Nanobody mutations against a PIN domain-containing protein

The target was a PIN domain-containing protein from a Micrarchaeota archaeon.

Target sequence: MRKVLLDTNFLLVPYQFKVDIFTQVEELLEQAHAFIVPSGVIRELENLAKGKGKEGAAARFGIKLIRHHNPEKVESSGNVDDWILSYAKETGAIVATNDRKLRVKLKKNNVKVISLLSRSRVGVV

Starting nanobody (numbered sequentially along the chain): DVQLVESGGGLVNPGGSLRLSCAASGRTFSIFTMGWFRQAPGKEREFVVAIDAFGSTKDAVSLEGRFTISRDNAKNTVYLQINSLRPEDTAVYYCASGLVLLISGSSDAERYDYWGQGTLVTVSS

Modelled complex:
Amino acid sequence: MRKVLLDTNFLLVPYQFKVDIFTQVEELLEQAHAFIVPSGVIRELENLAKGKGKEGAAARFGIKLIRHHNPEKVESSGNVDDWILSYAKETGAIVATNDRKLRVKLKKNNVKVISLLSRSRVGVV
Amino acid sequence: DVQLVESGGGLVNPGGSLRLSCAASGRTFSIFTMGWFRQAPGKEREFVVAIDAFGSTKDAVSLEGRFTISRDNAKNTVYLQINSLRPEDTAVYYCASGLVLLISGSSDAERYDYWGQGTLVTVSS
């Protein structure tokens, strides 16, 4: 089963743009897959959720979506971006992220990346 | 590809005001966070202000609210209003765009995908 790893900023998209990322990723991928959320990503969401404003609200909503969809949670350590890169290289996981710094590293290592493409769609980049 | 072109720079007296523009072309402007950075001679590029796709803004606290960003999605244009200009505001001002979190990432220049060539603002002493 192919794995899709969800990064912090990608989990903000459902609130920010009213996009169902889970449904859209399922439609984008033609095979069965499992969603993964690293523990480092959960911690980043929890920190963002403490904040005022729309980003904090988006993080709180992202946490609710994680509870609802119950993706596989994987213990991560150290720098979250470095861990994500290593995990994706070793497992062949697809990474869903909007972050440029991480995307550049992933693409250099032939990791498939999904990002926001428009106000209504995610897709492979 | 996205191209960003800044305009509106020039020579101004201390205490004056100036409005910079950043015209975007290429892919959809409306999903990007837009940022303004500046670089004074001999100094590192520094964050000035950003506006996300939803109109929320974050500015550098050290600039004391003298810099106001706005966006016009219909014209694919971002504006920087600079008030109460001081000689220390003399710098090249750069427009940048990317899928960047407003609160946690907008001050990090490495997170922005696209950059303009810059426009020079000189405040006479």
């Amino acid at each position: 089963m192919r794995k899709v790893l969800l990064d912090t900023n990608f989990l903000l998209v459902p609130y920010q743009f009213k996009v169902d990322i889970f449904t859209q990723v399922e439609e984008l991928l033609e095979q069965a897959h499992a969603f993964i959320v690293p523990s480092g990503v959960i911690r980043e969401l929890e920190n963002l959720a403490k904040g005022k404003g729309k980003e904090g609200a988006a993080a709180r909503f992202g946490i609710k979506l994680i509870r609802h969809h119950n993706p596989e949670k994987v213990e991560s350590s150290g720098n979250v971006d470095d861990w994500i890169l290593s995990y994706a290289k070793e497992t062949g996981a697809i990474v869903a992220t909007n972050d440029r710094k991480l995307r550049v590293k992933l693409k250099k290592n032939n990791v498939k990346v999904i990002s926001l493409l428009s106000r209504s769609r995610v897709g492979v980049v | 590809d996205v191209q960003l072109v800044e305009s509106g720079g020039g020579l101004v007296n201390p205490g004056g005001s100036l409005r910079l523009s950043c015209a975007a072309s290429g892919r959809t402007f409306s999903i990007f966070t837009m940022g303004w950075f500046r670089q004074a001679p001999g100094k590192e590029r520094e964050f000035v202000v950003a506006i996300d796709a939803f109109g929320s803004t974050k500015d550098a606290v050290s600039l004391e609210g003298r810099f106001t960003i706005s966006r016009d999605n219909a014209k694919n244009t971002v504006y920087l209003q600079i008030n109460s200009l001081r000689p220390e505001d003399t710098a090249v001002y750069y427009c940048a765009s990317g899928l960047v979190l407003l609160i946690s990432g907008s001050s990090d220049a490495e997170r922005y995908d696209y950059w303009g060539q810059g426009t020079l603002v000189t405040v006479s002493s």

Nothing was measured at the bench, and every structure and binding outcome below is a computed prediction.

Round 1. In silico, the I103N variant's affinity declined relative to the starting design. In the binder's CDR3, I103 had rested against the target's helical residue E55 and hydrogen-bonded to it through the backbone. The variant could not be placed reliably on the target. Asparagine keeps the backbone groups, so the loss may reflect a need for nonpolar bulk here. The starting design remained the incumbent.

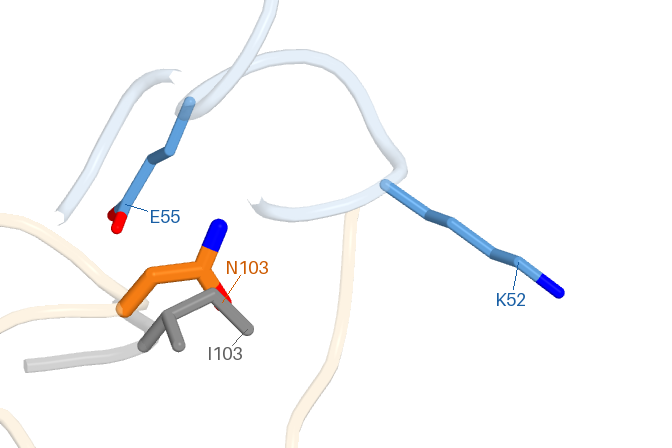
I103N overlaid on the earlier pose near target K52 and E55, with the old side chain gray, the new one orange and target residues blue. Throughout, dashed lines are the polar contacts of just the one model drawn; the text counts only contacts that most of the models share.

Round 2. F54L+V100Q was predicted to be a large upgrade to binding. In CDR2, F54 had lain against target Q16 and F17; L54 kept Q16, gave up F17 and reached K54, to which it formed a backbone hydrogen bond. In CDR3, V100 had made no lasting contact. Q100 settled among target N9, V13, Q16, N98 and L116, hydrogen-bonding to Q16, N98 and the backbone of N9. Its amide can both donate and accept hydrogen bonds, which plausibly suited this partly polar site.

The neighboring contacts shifted too. Binder L102 gained target N9 and S104 gained a hydrogen bond to E55, while binder L101 left N9 and L12, and L99 left L116. The gain could not be divided between the mutations, and both were carried forward.

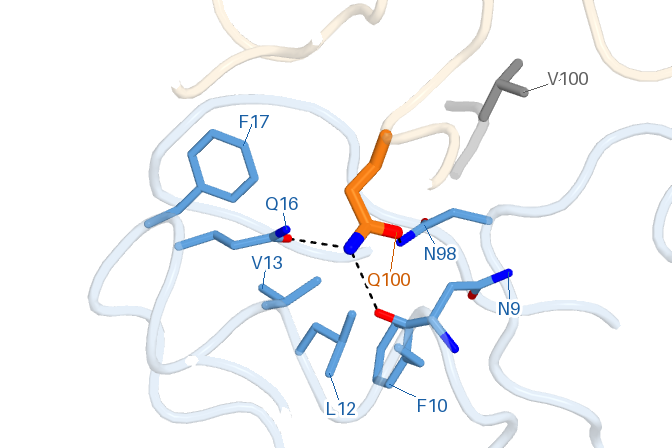
V100Q among target N9, V13, Q16 and N98, with the old binder overlaid on the new pose.

Round 3. Adding S30R was expected to make binding much weaker. S30, in CDR1, had only grazed target F17 and R119, and the arginine variant had no dependable pose. A long, positive side chain beside the target's R119 may have brought both crowding and repulsion. Serine was retained.

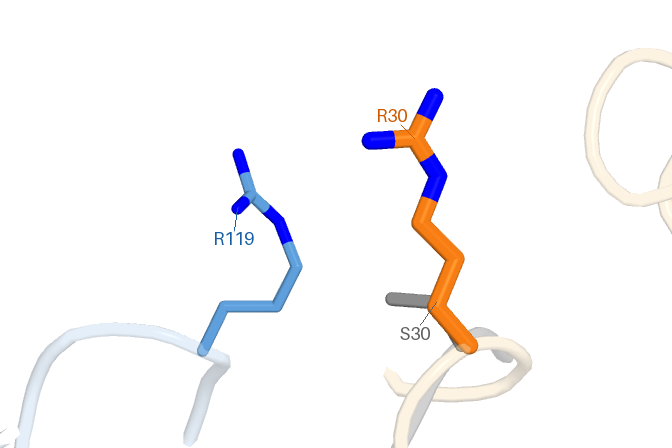
S30R overlaid on the earlier pose beside target R119.

Round 4. With L102F in place, the modelled binder fell far short of the incumbent. L102, in CDR3, had fitted against the target's helical residues N9, L12 and E55. With phenylalanine, the binder's position became uncertain. Both side chains are hydrophobic, so the likelier problem was shape, with a rigid ring failing to fit where branched leucine had. The mutation was dropped.

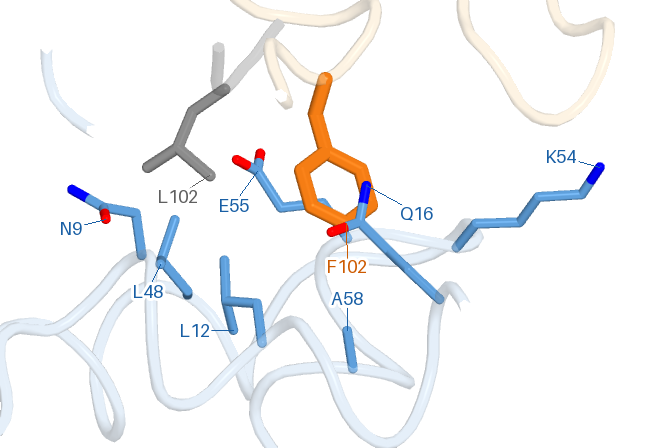
L102F among target N9, L12, L48 and E55.

Round 5. Computed affinity for I31Q+Q100L dropped sharply from that of the incumbent. I31, in CDR1, had covered target F17, L116, S118 and R119, while Q100 had held the hydrogen bonds to N9, Q16 and N98. No reliable complex emerged. The pair put a polar group on a largely hydrophobic patch and removed an amide from its polar partners. Either could have done harm, and neither was kept.

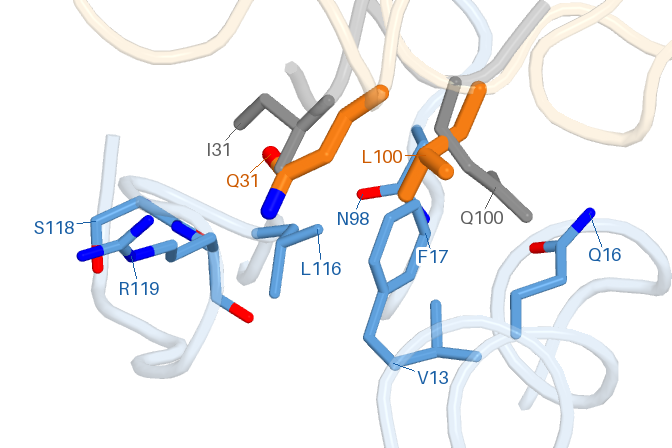
I31Q+Q100L with target Q16, F17, N98, L116 and R119.

Round 6. A53V came out as a predicted upgrade to binding. In CDR2, A53 had touched only target F17, whereas V53 lay against both F17 and the adjacent Q16. Valine's added methyl groups probably filled spare room along this helix and buried more surface without adding charge. A53V joined F54L and V100Q in the incumbent.

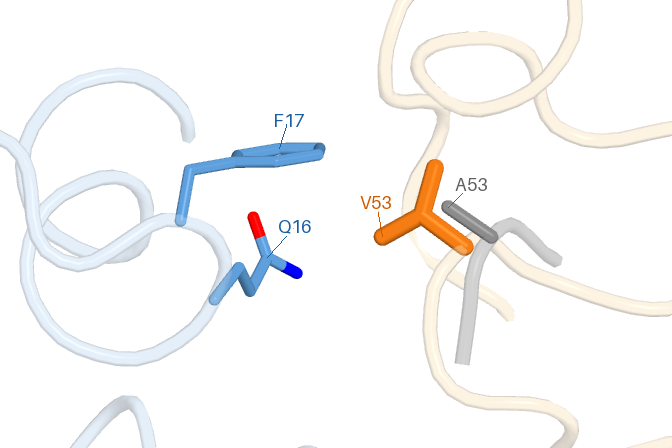
A53V beside target Q16 and F17.

Round 7. According to the prediction, adding D113W should weaken binding greatly. D113, in CDR3, had leaned on target R100 and formed a salt bridge with R103. The tryptophan variant found no convincing pose. An indole ring can stack on arginine, but here it apparently could not stand in for a small, negative side chain facing a basic helix. Aspartate stayed.

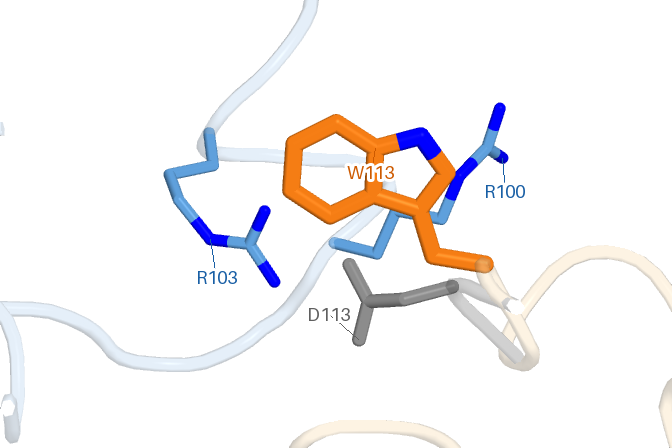
D113W overlaid on the earlier pose near target R100 and R103.

Round 8. With T28L+S104T in place, the binder appeared in the model to underperform the incumbent badly. T28, in CDR1, had contacted target R119. S104, in CDR3, had hydrogen-bonded to target E55 through both backbone and side chain. The variant's placement was unresolved. Leucine removed a hydroxyl at 28, and threonine's extra methyl may have disturbed the geometry at 104, but their effects could not be separated. Both were discarded.

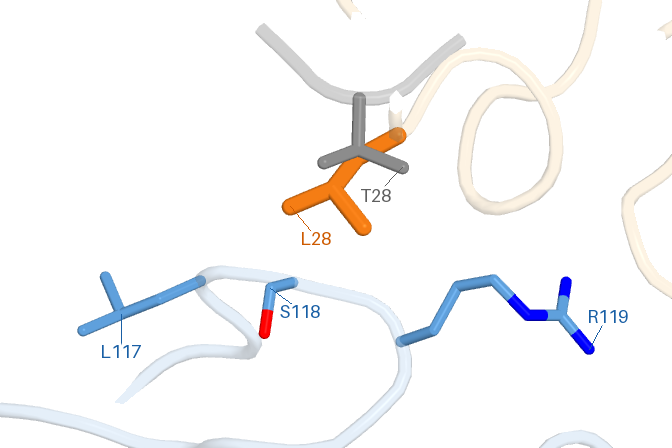
T28L overlaid on the earlier pose near target L117, S118 and R119.

Round 9. In silico, the affinity of S56Q+I103D fell far below the incumbent's. S56, in CDR2, had only brushed target K54, while I103 had supplied packing and a backbone hydrogen bond at E55. No trustworthy pose was obtained. Aspartate removed nonpolar bulk, as asparagine had in round 1, and would also have set a negative charge beside the target's glutamate. That made it a reasonable suspect, although S56Q was never tried alone. The incumbent stood.

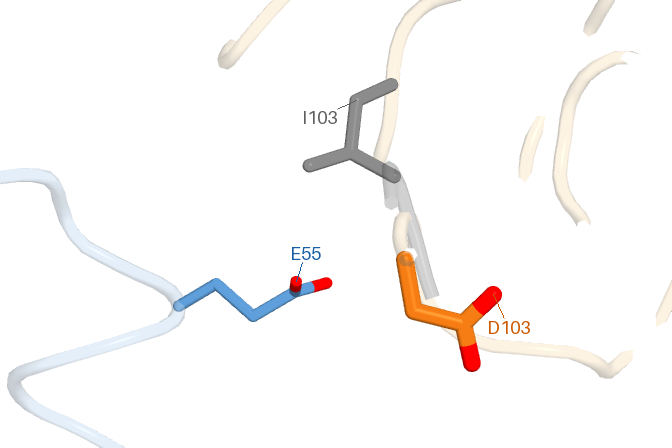
I103D overlaid on the earlier pose beside target E55.

Round 10. L54R+L99S amounted to a large predicted downgrade to binding. Binder L54 had lain against target Y15, Q16 and K54, with a backbone hydrogen bond to the lysine. Binder L99, in CDR3, had rested on the target's loop residue N98. The variant could not be positioned with confidence. A positive charge near target K54 and the loss of packing at N98 were both plausible causes. Both leucines were retained.

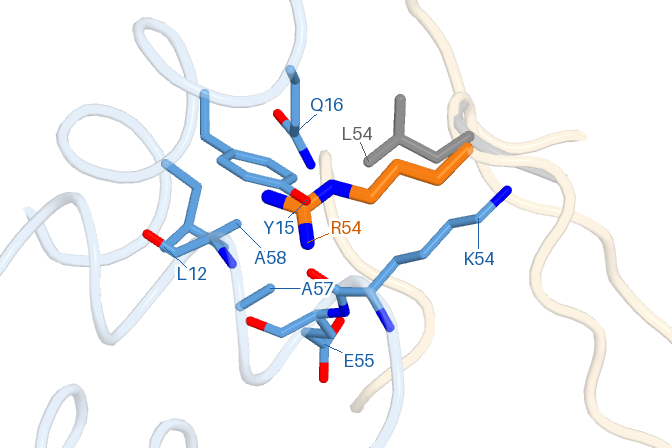
L54R overlaid on the earlier pose near target Y15, Q16, K54 and E55.

Round 11. Adding Q100L alone was predicted to make binding far weaker. Binder Q100 had been nestled against target N9, Q16 and N98 and hydrogen-bonded to each, and without it the pose became unreliable. Leucine has similar bulk, but its side chain forms no hydrogen bonds. Together with valine's lack of steady contact in the starting design, this suggested that the site needed the amide. It also meant that round 5 could not be blamed on I31Q with any certainty. Glutamine stayed.

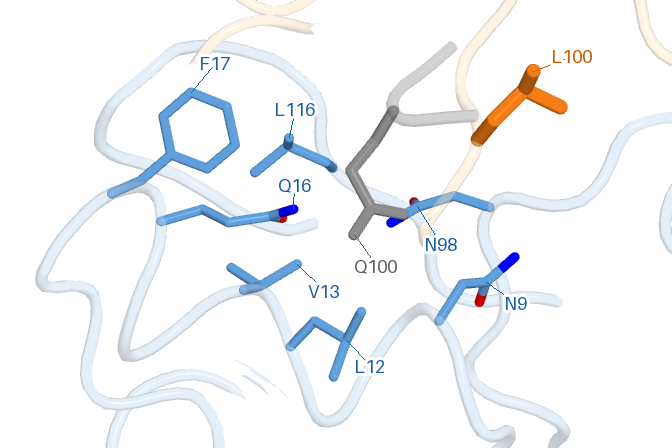
Q100L overlaid on the earlier pose among target N9, Q16, N98 and L116.

Round 12. With R111P in place, the binder's computed affinity trailed the incumbent's by a wide margin. R111, in CDR3, had formed a salt bridge with target D99 and lain along K101, despite sharing that lysine's charge. The proline variant had no well-defined pose. Proline removed the charge and the long side chain, and it may also have constrained the loop's backbone. It was not kept.

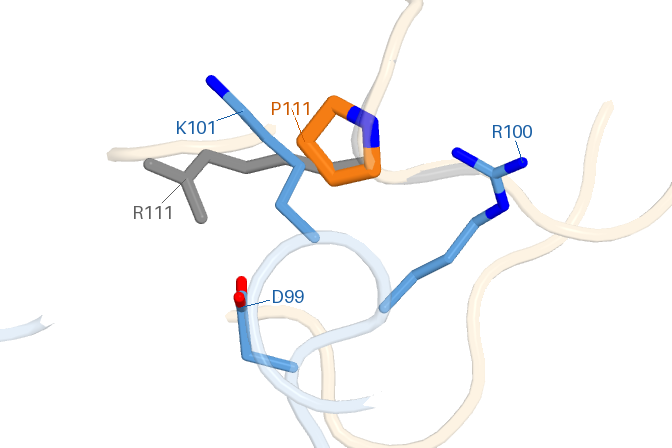
R111P overlaid on the earlier pose near target D99, R100 and K101.

Round 13. The modelled affinity of S104D+Y112F declined steeply relative to the incumbent. Both positions lay in CDR3, where S104 had hydrogen-bonded to target E55 and Y112 had made only glancing contact with target R100. The model gave no firm placement. Aspartate would have replaced a hydrogen-bond donor with a charge that repels E55, though the loss of the tyrosine hydroxyl could also have mattered. Neither mutation was carried forward.

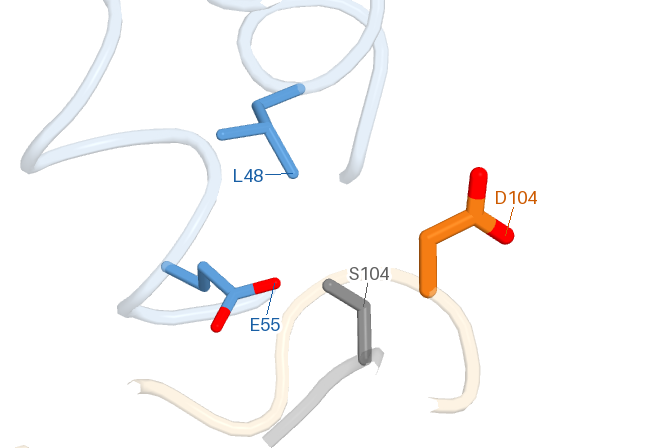
S104D overlaid on the earlier pose near target L48 and E55.

Round 14. L54R+S104H was, by prediction, a major downgrade to binding. Binder R54 preserved leucine's contacts with target Q16 and K54, including the backbone hydrogen bond, but lost Y15. H104 reached target L48 and still hydrogen-bonded to E55, yet it lacked serine's backbone bond to that residue, and binder I103 no longer packed against E55. The larger histidine may have displaced this stretch of CDR3, and arginine may have been poorly suited to a site beside a lysine. The cost could not be assigned to either alone, and the incumbent was unchanged.

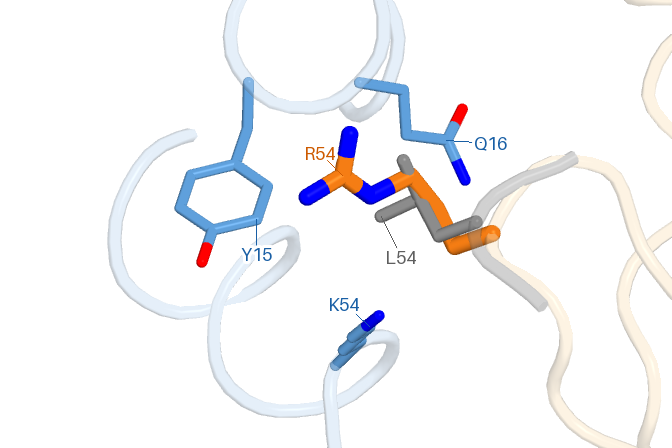
L54R beside target Y15, Q16 and K54.

Round 15. Adding R111T was expected to loosen binding considerably. The salt bridge from binder R111 to target D99 and its packing along K101 gave way to an uncertain pose. Threonine restricts the backbone much less than proline, so the similar result in round 12 pointed to what both substitutions lacked, namely arginine's reach and positive charge. R111 was retained.

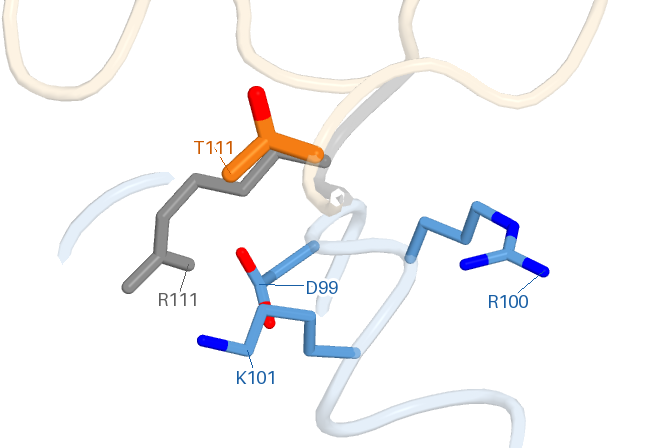
R111T overlaid on the earlier pose near target D99, R100 and K101.

Round 16. With T28I in place, the binder was predicted to lag far behind the incumbent. T28 had rested against target R119, whereas I28 made no persistent contact with the target. Isoleucine shares threonine's branching but is larger and lacks the hydroxyl. A small polar residue may suit this spot better, consistent with round 8, though the lost contact hardly explained so large a drop. Threonine stayed.

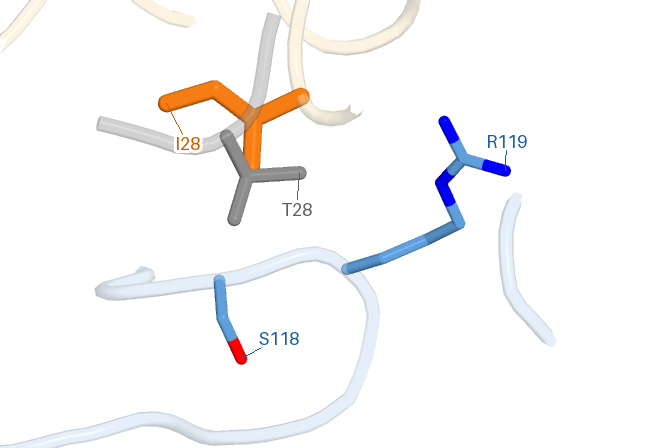
T28I near target S118 and R119.

Round 17. In silico, the L99Y variant's affinity sank well below the incumbent's. Binder L99 had packed against target N98, and the tyrosine variant had no secure pose. The aromatic ring may have been too large for this site. Serine had also fared poorly here, although only alongside L54R, so a medium-sized aliphatic side chain remained the best-supported choice. The mutation was dropped.

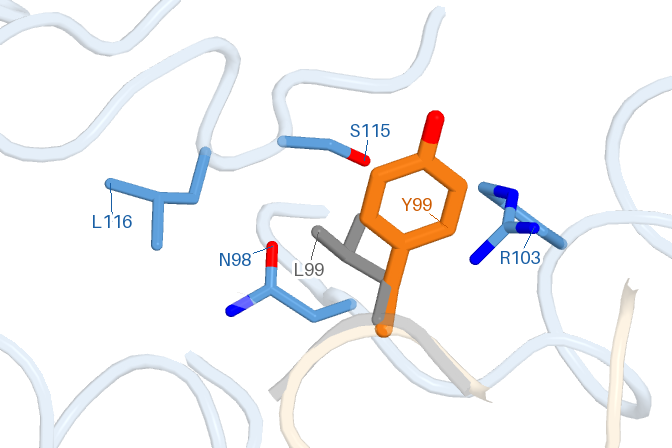
L99Y among target N98, R103, S115 and L116.

Round 18. R27I registered as a predicted upgrade to binding. In CDR1, R27 had hydrogen-bonded to the backbone of the target's strand residue L116, while I27 made no stable contact with the target. The contacts therefore did not explain the gain. Removing a positive charge near an arginine-rich surface might have helped, but that was conjecture. R27I was carried forward.

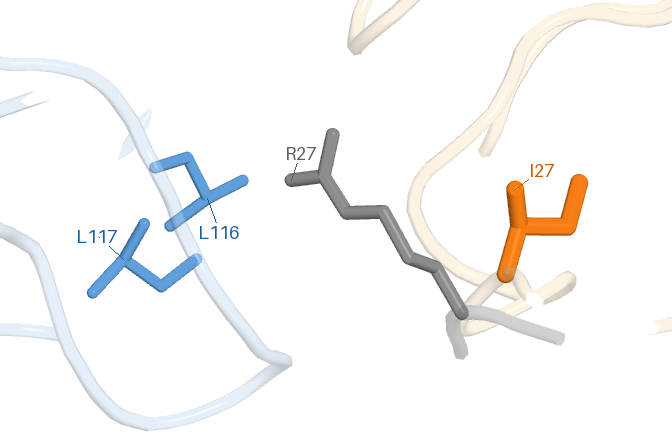
R27I near target L116 and L117.

The best design overall carried R27I+A53V+F54L+V100Q. It had a confidently modelled interface and was predicted to bind far better than the starting nanobody.

Final sequence: DVQLVESGGGLVNPGGSLRLSCAASGITFSIFTMGWFRQAPGKEREFVVAIDVLGSTKDAVSLEGRFTISRDNAKNTVYLQINSLRPEDTAVYYCASGLQLLISGSSDAERYDYWGQGTLVTVSS

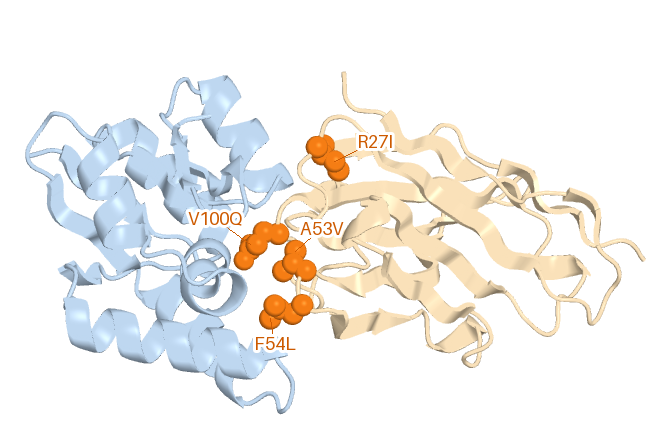
The whole final complex, with the target pale blue, the binder pale orange and the side chains that differ from the start shown as orange spheres.

For this target, the predictions favored a glutamine at binder position 100, hydrogen-bonded among target N9, Q16 and N98 and surrounded by moderately sized aliphatic residues. These were L99 on target N98, L102 on N9 and L12, V53 on Q16 and F17, and L54 on Y15, Q16 and K54. Binder I31 covered target F17 and the strand around L116, though it was never varied alone. At target E55, the favored arrangement was binder I103 followed by S104, with backbone hydrogen bonds from both and the serine hydroxyl as a further donor.

The charged patch of the target favored complementary partners, with binder R111 for D99 and binder D113 for R103. Binder D108 and E110 also paired with target K101 but were not tested. Near target R119, the predictions preferred small polar residues at binder positions 28 and 30, while position 27 did better with isoleucine than arginine for reasons that remained unclear.

The changes to avoid, on these predictions, were aromatic rings at binder positions 99, 102 and 113, leucine at 100, asparagine at 103, arginine at 30, larger hydrophobic residues at 28 and loss of the arginine at 111. Acidic residues facing target E55, arginine at binder position 54 and any replacement of S104 also looked unfavorable, although that evidence came only from paired mutations.